A minibinder for a transglycosylase SLT domain-containing protein

The target was a transglycosylase SLT domain-containing protein, with this sequence: MSFFYAYLACATALSWLAPHDRTPERFSTCLAVGSAAYSAGADVDLVVALSFTESRFNMVAVSSAGAYGRLQVKPVFHCPGKRLKGCDLITAGLQALAKYRKKYGRWSEALCHWNSGNTCYRRSRLFARIVLKRRRALNRSHGDVDDG

The starting binder was this 63-residue miniprotein: VDWDRFLREGVRYARRQVRRRGKDPRALRQIERIRRAYRRARSAGALSDRTIWRLFQRLGRYL

The two are predicted to dock like this:
């Protein structure tokens, strides 16, 4: 999988946004997430699908539960010093995702626990299914592209 | 974000697609103009999100 694969995934995922939300900033956000996933050896399509589902590539997204940024990271669990200040949210999110994958063995379980923590609730199982459906859509969108 | 790498690999990929489709010299010239526009913007410190967006939209015509 080439580095440019992150661009291809993001071009497809950006098309899922309403036309008004297809902005230079969200495009750059998607490329930042996708290229970081590539560099970390993570599944680029999975991480792009996750970021779309969590934030629609909004780098400044904040939830009422204290989740921040492109991957909706909670600093109290995943950042050095449990602080937002100085935390590389993309790196923290990718490391957390890898820890969940190792702990739970399958992406369906890992993504459910990513969303809900210790207990895999019905809503979080739906979240995991949506992310995986979007990953499959990204996988299929590359079928017309010769990447060597 | 490593924009140099994105642009370099994107230009390589676009040139490969053009060559597969009959090696249109006009398309190859446009891809080179995109590469040069990127270099100029980088040298001027002007690689904004909007500039990156526009360059990749132009390049996308050849992917």
């Amino acid at each position: 999988m080439s580095f440019f694969y992150a661009y291809l995934a993001c071009a497809t995922a950006l098309s899922w946004l309403a036309p008004h939300d297809r902005t230079p900033e969200r495009f750059s956000t998607c490329l930042a997430v996708g290229s970081a996933a590539y560099s970390a050896g993570a599944d680029v399509d999975l991480v792009v699908a996750l970021s779309f589902t969590e934030s629609r590539f909004n780098m400044v997204a904040v939830s009422s539960a204290g989740a921040y940024g492109r991957l909706q990271v909670k600093p109290v669990f995943h950042c050095p010093g449990k602080r937002l200040k100085g935390c590389d949210l993309i790196t923290a999110g990718l490391q957390a995702l890898a820890k969940y994958r190792k702990k739970y063995g399958r992406w369906s379980e890992a993504l459910c626990h990513w969303n809900s923590g210790n207990t895999c609730y019905r809503r979080s199982r739906l979240f995991a299914r949506i992310v995986l459906k979007r990953r499959r859509a990204l996988n299929r969108s590359h079928g017309d592209v010769d990447d060597g | 974000v490593d924009w140099d790498r994105f642009l370099r690999e994107g230009v390589r990929y676009a040139r490969r697609q053009v060559r597969r489709r009959g090696k249109d010299p006009r398309a190859l010239r446009q891809i080179e103009r995109i590469r040069r526009a990127y270099r100029r913007a980088r040298s001027a410190g002007a690689l904004s999100d909007r500039t990156i967006w526009r360059l990749f939209q132009r390049l996308g015509r050849y992917l």

All the structures and binding outcomes here were computed, and none was measured.

In round one, the Trp53→Phe variant was predicted to be a weaker binder than the starting design, our first reference. In the binder's third helix, Trp53 lay against the target's Leu14, Pro24 and Phe27. Phenylalanine reached the same residues, but its smaller ring probably covered them less fully. Elsewhere, the binder's Arg20 lost a salt bridge to target Asp146, and its Ile52 slipped off target Phe27.

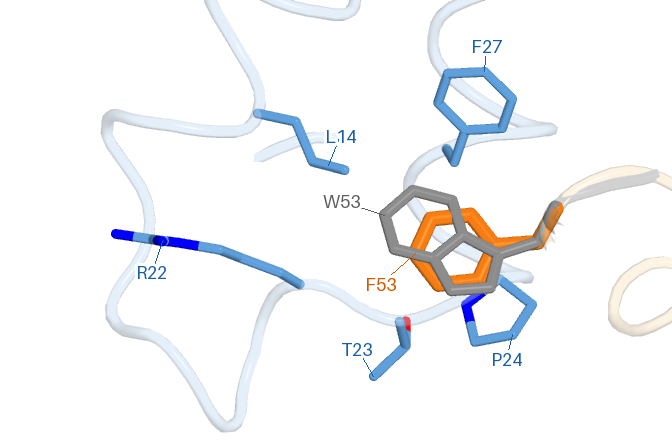
Trp53→Phe near target Leu14, Pro24 and Phe27, with the old side chain gray, the new one orange and target residues blue. Throughout, dashed lines are the polar contacts of just the one model drawn; some don't hold up in repeat predictions, and the text doesn't count them.

Round two tried Phe56→Asn. Predicted affinity for the target worsened sharply. Phe56, about a turn along from Trp53, had rested against the target's Tyr7 and Phe27. The variant could not be placed reliably on the target, so we can only infer that a small polar amide was a poor partner for those aromatic rings.

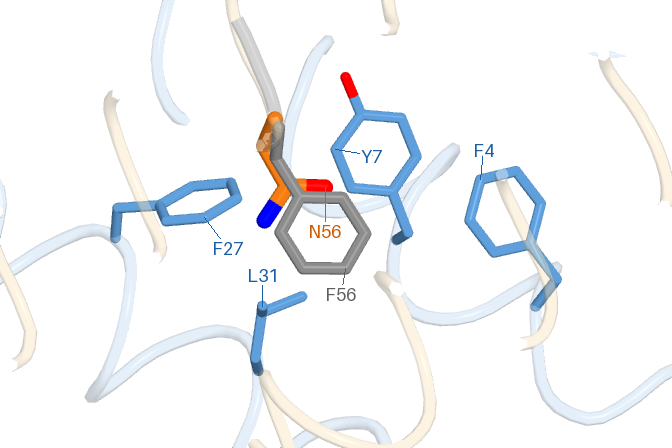
Phe56→Asn laid onto the reference pose, near target Tyr7 and Phe27.

When it came to Val1→Tyr/Phe56→Trp, in round three, modelled binding got much worse. Val1, at the binder's tip, had touched target Ala32. Both mutations added bulk, so crowding was plausible at either site, but with no trustworthy model of the complex and two changes at once, neither could be singled out.

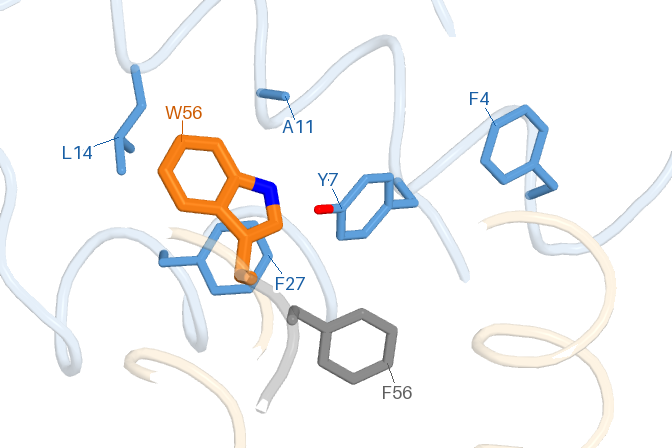
Phe56→Trp near target Tyr7, Leu14 and Phe27.

What Glu9→Leu produced in round four was far weaker predicted binding. From the binder's first helix, Glu9 had hydrogen-bonded to the backbone of the target's Phe3 and Phe4, and leaned on Phe3. Backbone amides near the start of a helix often lack partners, and a carboxylate suits them well. Leucine cannot make such bonds, which may be why no convincing binding mode emerged.

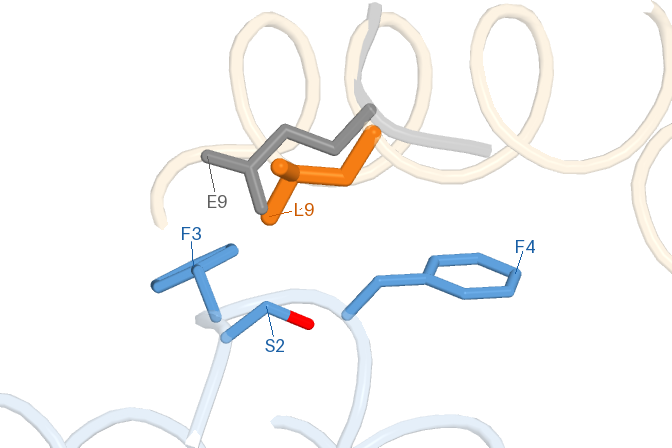
Glu9→Leu laid onto the reference pose, near target Ser2, Phe3 and Phe4.

In round five, the Asp49→Glu/Leu63→Val variant was a stronger predicted binder than the reference. Glu49 kept the aspartate's hydrogen bond to target Ser28 and lay against Glu25 and Ser28, where Asp49 had lain against Pro24 and Glu25. Its negative charge remained close to that of Glu25. At the binder's end, Val63 kept the contact with target Phe4 but gave up Tyr7.

Meanwhile the binder's Trp3 gained target Phe27 and its Tyr13 gained Leu8, although the Arg20 salt bridge and the Ile52 contact were lost. The binder may have settled into a better fit overall, but neither mutation was tested alone. Both were carried forward in the new reference.

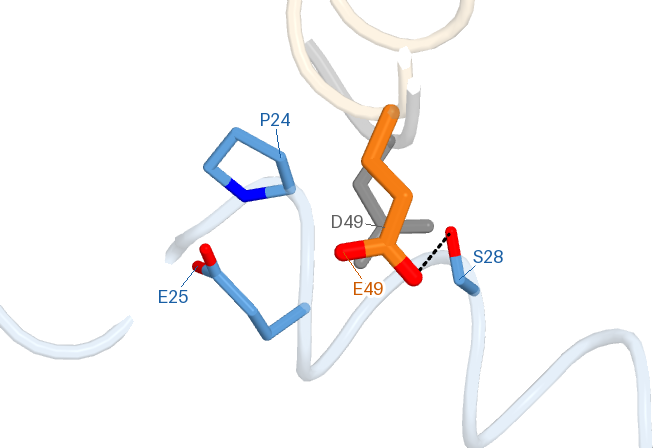
Asp49→Glu near target Pro24, Glu25 and Ser28.

Round six brought Arg5→Glu/Glu49→Pro. Computed affinity fell steeply, and the binder's position became uncertain. Arg5 had rested on target Phe3, and glutamate shortened that side chain and reversed its charge. Proline removed the group that bonded to target Ser28 and constrained the binder's backbone. Either change might have been responsible.

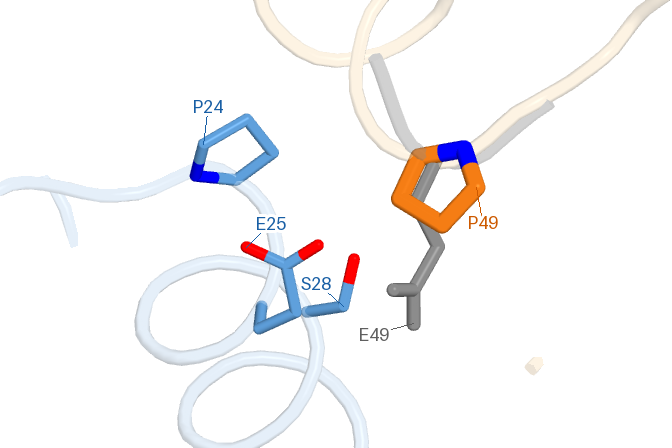
Glu49→Pro near target Pro24, Glu25 and Ser28.

With Gly10→Trp/Glu49→Gln, in round seven, predicted binding got much worse, leaving no dependable structure to inspect. Gly10 had only grazed target Phe4, and there may have been no room for an indole in its place. Glutamine would have removed the like charge beside target Glu25 while still being able to hydrogen-bond, but its own effect could not be separated out.

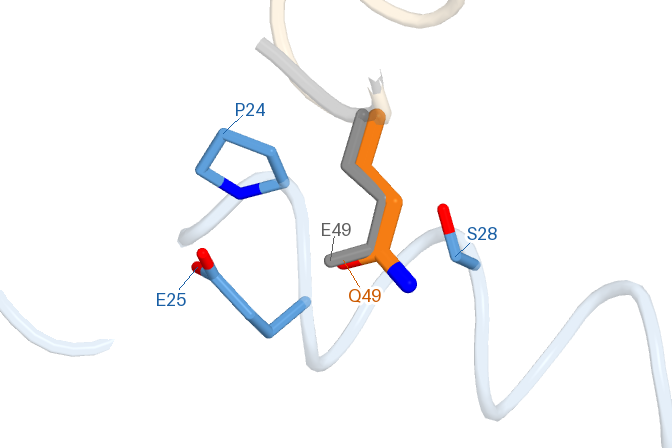
Glu49→Gln near target Pro24, Glu25 and Ser28.

Round eight's Trp53→Val produced far weaker modelled binding, with no clear placement on the target. In the reference, the tryptophan spanned the target's Leu14, Arg22, Pro24 and Phe27. Valine is hydrophobic too, but short, branched and less comfortable in a helix. Together with the milder loss for phenylalanine, this suggested that the site needed a broad ring.

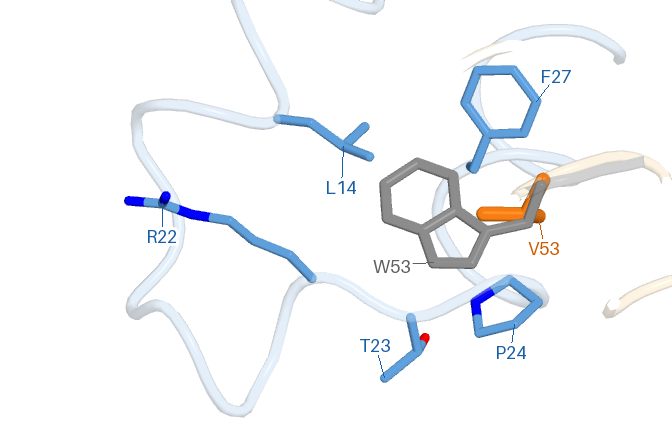
Trp53→Val laid onto the reference pose, near target Leu14, Arg22, Pro24 and Phe27.

The Glu9→Asp variant of round nine was expected to bind more weakly than the reference. Aspartate kept the charge but was one methylene shorter. It merely brushed the target's Ser2, Phe3 and Phe4, and the backbone hydrogen bonds disappeared, so reach seemed to matter as well as charge. The binder's Phe56 picked up target Phe4, while its Trp3 lost Phe27.

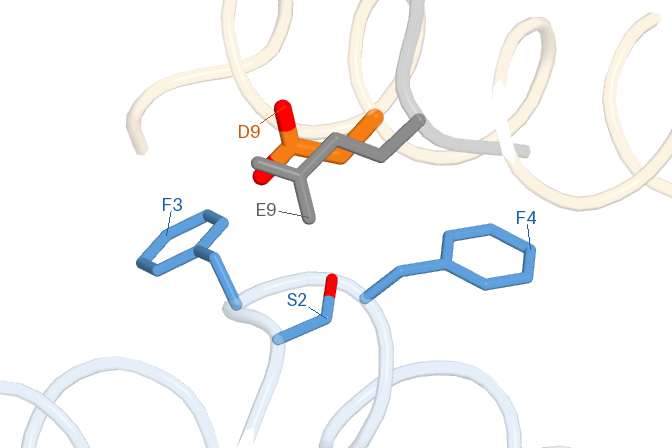
Glu9→Asp near target Ser2, Phe3 and Phe4.

Round ten tested Ile52→Leu. Predicted affinity improved, and this became the reference. The contacts did not explain the gain: both side chains only skimmed target Phe27, and the binder's Trp53 actually lost its contact with Leu14. Leucine generally favors a helix more than isoleucine does, so it may have steadied the binder's third helix.

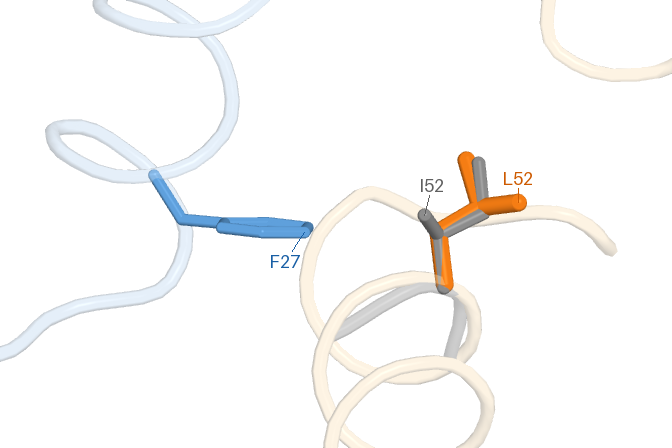
Ile52→Leu near target Phe27.

As for Phe6→Met, in round eleven, modelled binding stayed about where it was. Phe6 had sat among the target's Phe3, Ala6, Tyr7, Leu31 and Ser35, whereas methionine met only Phe3 and Phe4. New contacts may have compensated: the binder's Asp2 reached target Phe3, its Phe56 reached Phe4, and its Arg5 hydrogen-bonded to Tyr38. Against that, binder Trp3 left target Ser28, and Arg20 lost a salt bridge it had been making with target Asp147. The reference kept Phe6.

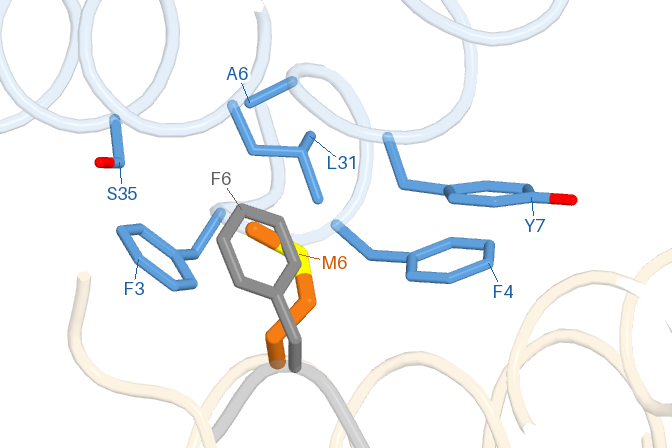
Phe6→Met near target Phe3, Phe4, Ala6, Tyr7, Leu31 and Ser35.

What Glu9→Lys/Arg50→Gln gave in round twelve was much weaker predicted binding and an unresolved binding mode. In this reference, Glu9 rested on target Phe3 without showing its earlier hydrogen bonds, and Arg50 lay against target Pro24. A positive charge beside the start of the target's helix would be unfavorable, in keeping with the earlier results at position 9, but the loss of Arg50 could also have contributed.

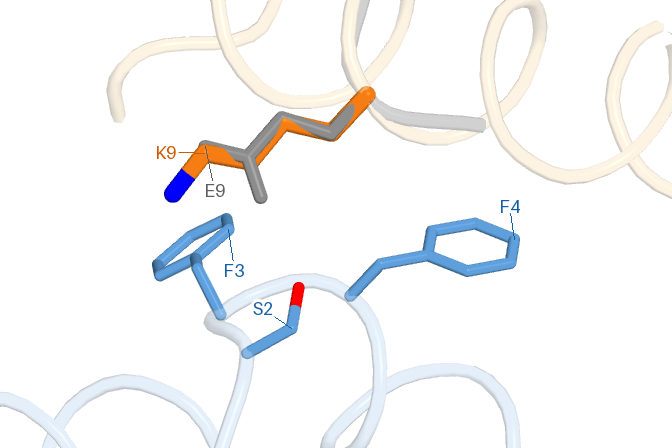
Glu9→Lys laid onto the reference pose, near target Ser2, Phe3 and Phe4.

In round thirteen, the Val1→Ser variant was predicted to be a far weaker binder than the reference, and could not be positioned with any certainty. Val1 had been covering the target's Leu31 and Ala32. Serine is smaller and polar, so it presumably left that hydrophobic patch exposed. Even a terminal residue appeared to matter here.

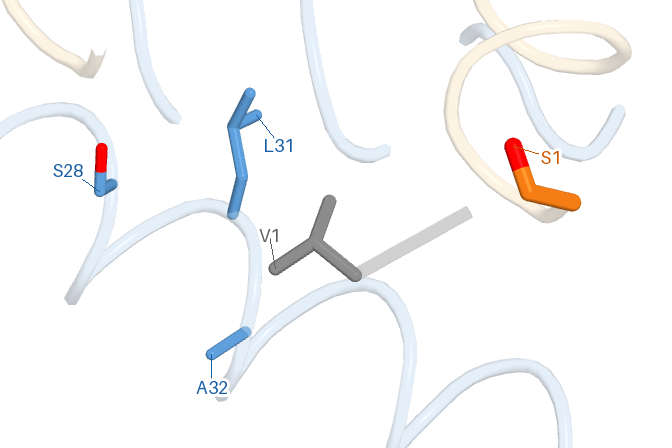
Val1→Ser laid onto the reference pose, near target Ser28, Leu31 and Ala32.

Round fourteen introduced Glu9→Pro. Computed affinity dropped heavily, with no credible arrangement of the complex. Proline took away the long acidic side chain beside target Phe3. It also lacks the amide hydrogen that a helix relies on, so it may have distorted the binder's first helix.

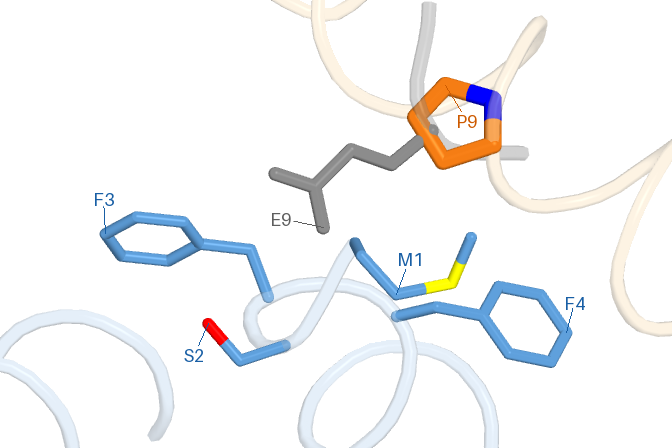
Glu9→Pro near target Met1, Ser2, Phe3 and Phe4.

When it came to Gly60→His, in round fifteen, predicted binding got better. Glycine, with no side chain, had hardly reached target Tyr7. Histidine both lay against that tyrosine and hydrogen-bonded to it, and a polar ring able to do both probably explained the gain. The binder's Trp53 also regained target Leu14 while losing Thr23, and the salt bridge from Arg20 to target Asp147 was lost. His60 joined the reference.

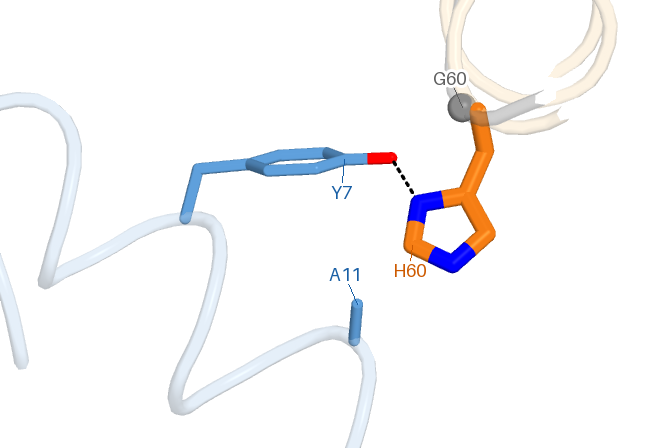
Gly60→His near target Tyr7 and Ala11.

Round sixteen's Arg50→Val/Trp53→Tyr produced essentially unaltered predicted binding. Valine sat against target Pro24, which Arg50 by now only grazed. Tyrosine gave up the tryptophan's contact with target Leu14, kept Arg22, Pro24 and Phe27, added Thr23, and hydrogen-bonded to the backbone of Arg22. That bond, unavailable to phenylalanine, may have made up for the smaller ring, though Val50 could equally have helped. Neither mutation was kept.

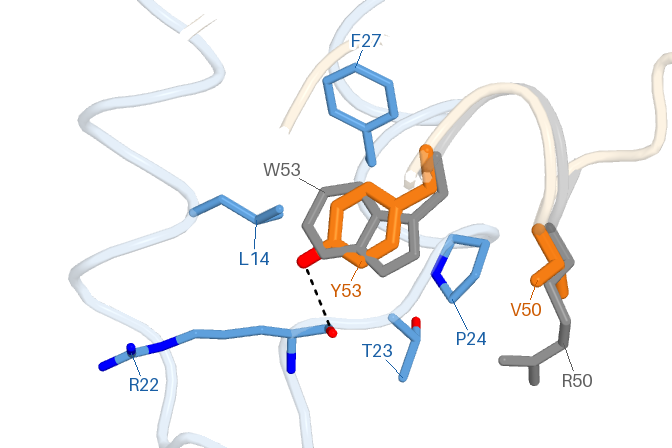
Arg50→Val/Trp53→Tyr near target Leu14, Arg22, Thr23, Pro24 and Phe27.

In round seventeen, the Arg5→Phe/Arg50→Asp variant was modelled as a much weaker binder than the reference, and its placement was unreliable. Phenylalanine replaced the flexible arginine that lay on target Phe3 with a rigid ring. Aspartate put another negative charge next to the binder's Glu49, near target Pro24 and Glu25. Poor fit and repulsion were both possible, and this round could not distinguish them.

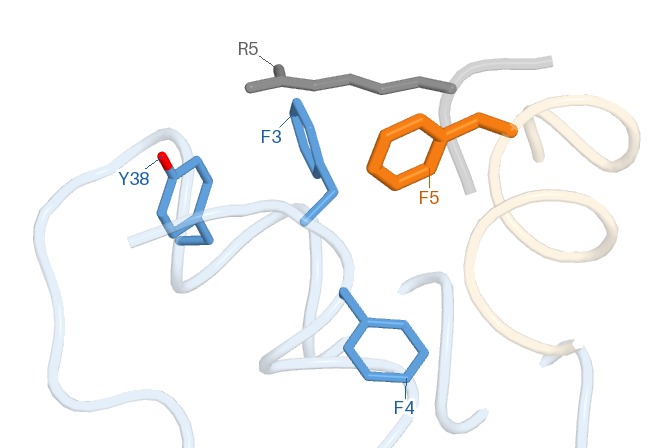
Arg5→Phe near target Phe3, Phe4 and Tyr38.

The best design overall was therefore the one from round fifteen, carrying Asp49→Glu/Ile52→Leu/Gly60→His/Leu63→Val. It was predicted to bind far better than the start, with a confidently modelled interface. Its sequence was: VDWDRFLREGVRYARRQVRRRGKDPRALRQIERIRRAYRRARSAGALSERTLWRLFQRLHRYV

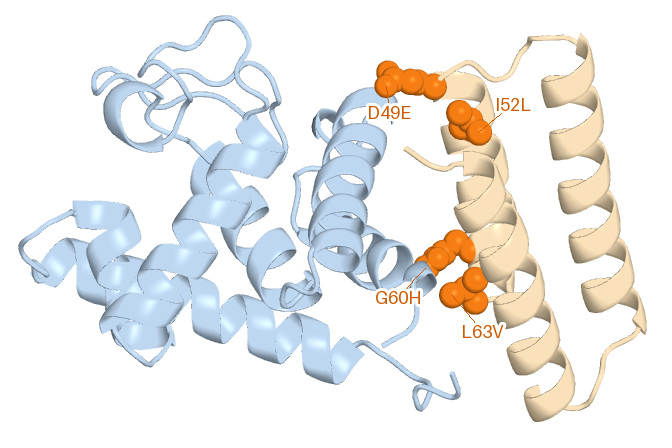
The final complex, with the target pale blue, the binder pale orange and the side chains that differ from the start as orange spheres.

So what did this target want? The predictions favored a largely hydrophobic, aromatic face built from the binder's first and third helices. In the third, they favored a broad ring at 53, preferably tryptophan, across target Leu14, Arg22, Pro24 and Phe27, with phenylalanine at 56 against Tyr7 and Phe27, and histidine at 60 bonding to Tyr7. Leucine was preferred at 52. Glu49, bonding to target Ser28, and Val63, touching Phe4, were favored as a pair.

Toward the binder's other end, they favored a small hydrophobic residue at 1 over target Leu31 and Ala32, and a full-length glutamate at 9 beside Phe3. Position 6 accepted phenylalanine or methionine. Trp3, against target Phe27, Ser28 and Leu31, and Tyr13, against Phe4 and Leu8, also carried the interface but were never varied.

The predictions argued against shrinking the ring at 53 to phenylalanine or valine, putting small polar residues at 1 or 56, and replacing Glu9 with a shorter, nonpolar or helix-breaking residue. Extra bulk at 1, 10 or 56, lysine at 9, proline or glutamine at 49, replacements for Arg5, and glutamine or aspartate at 50 all fared badly too, but only in pairs, so those warnings were less certain.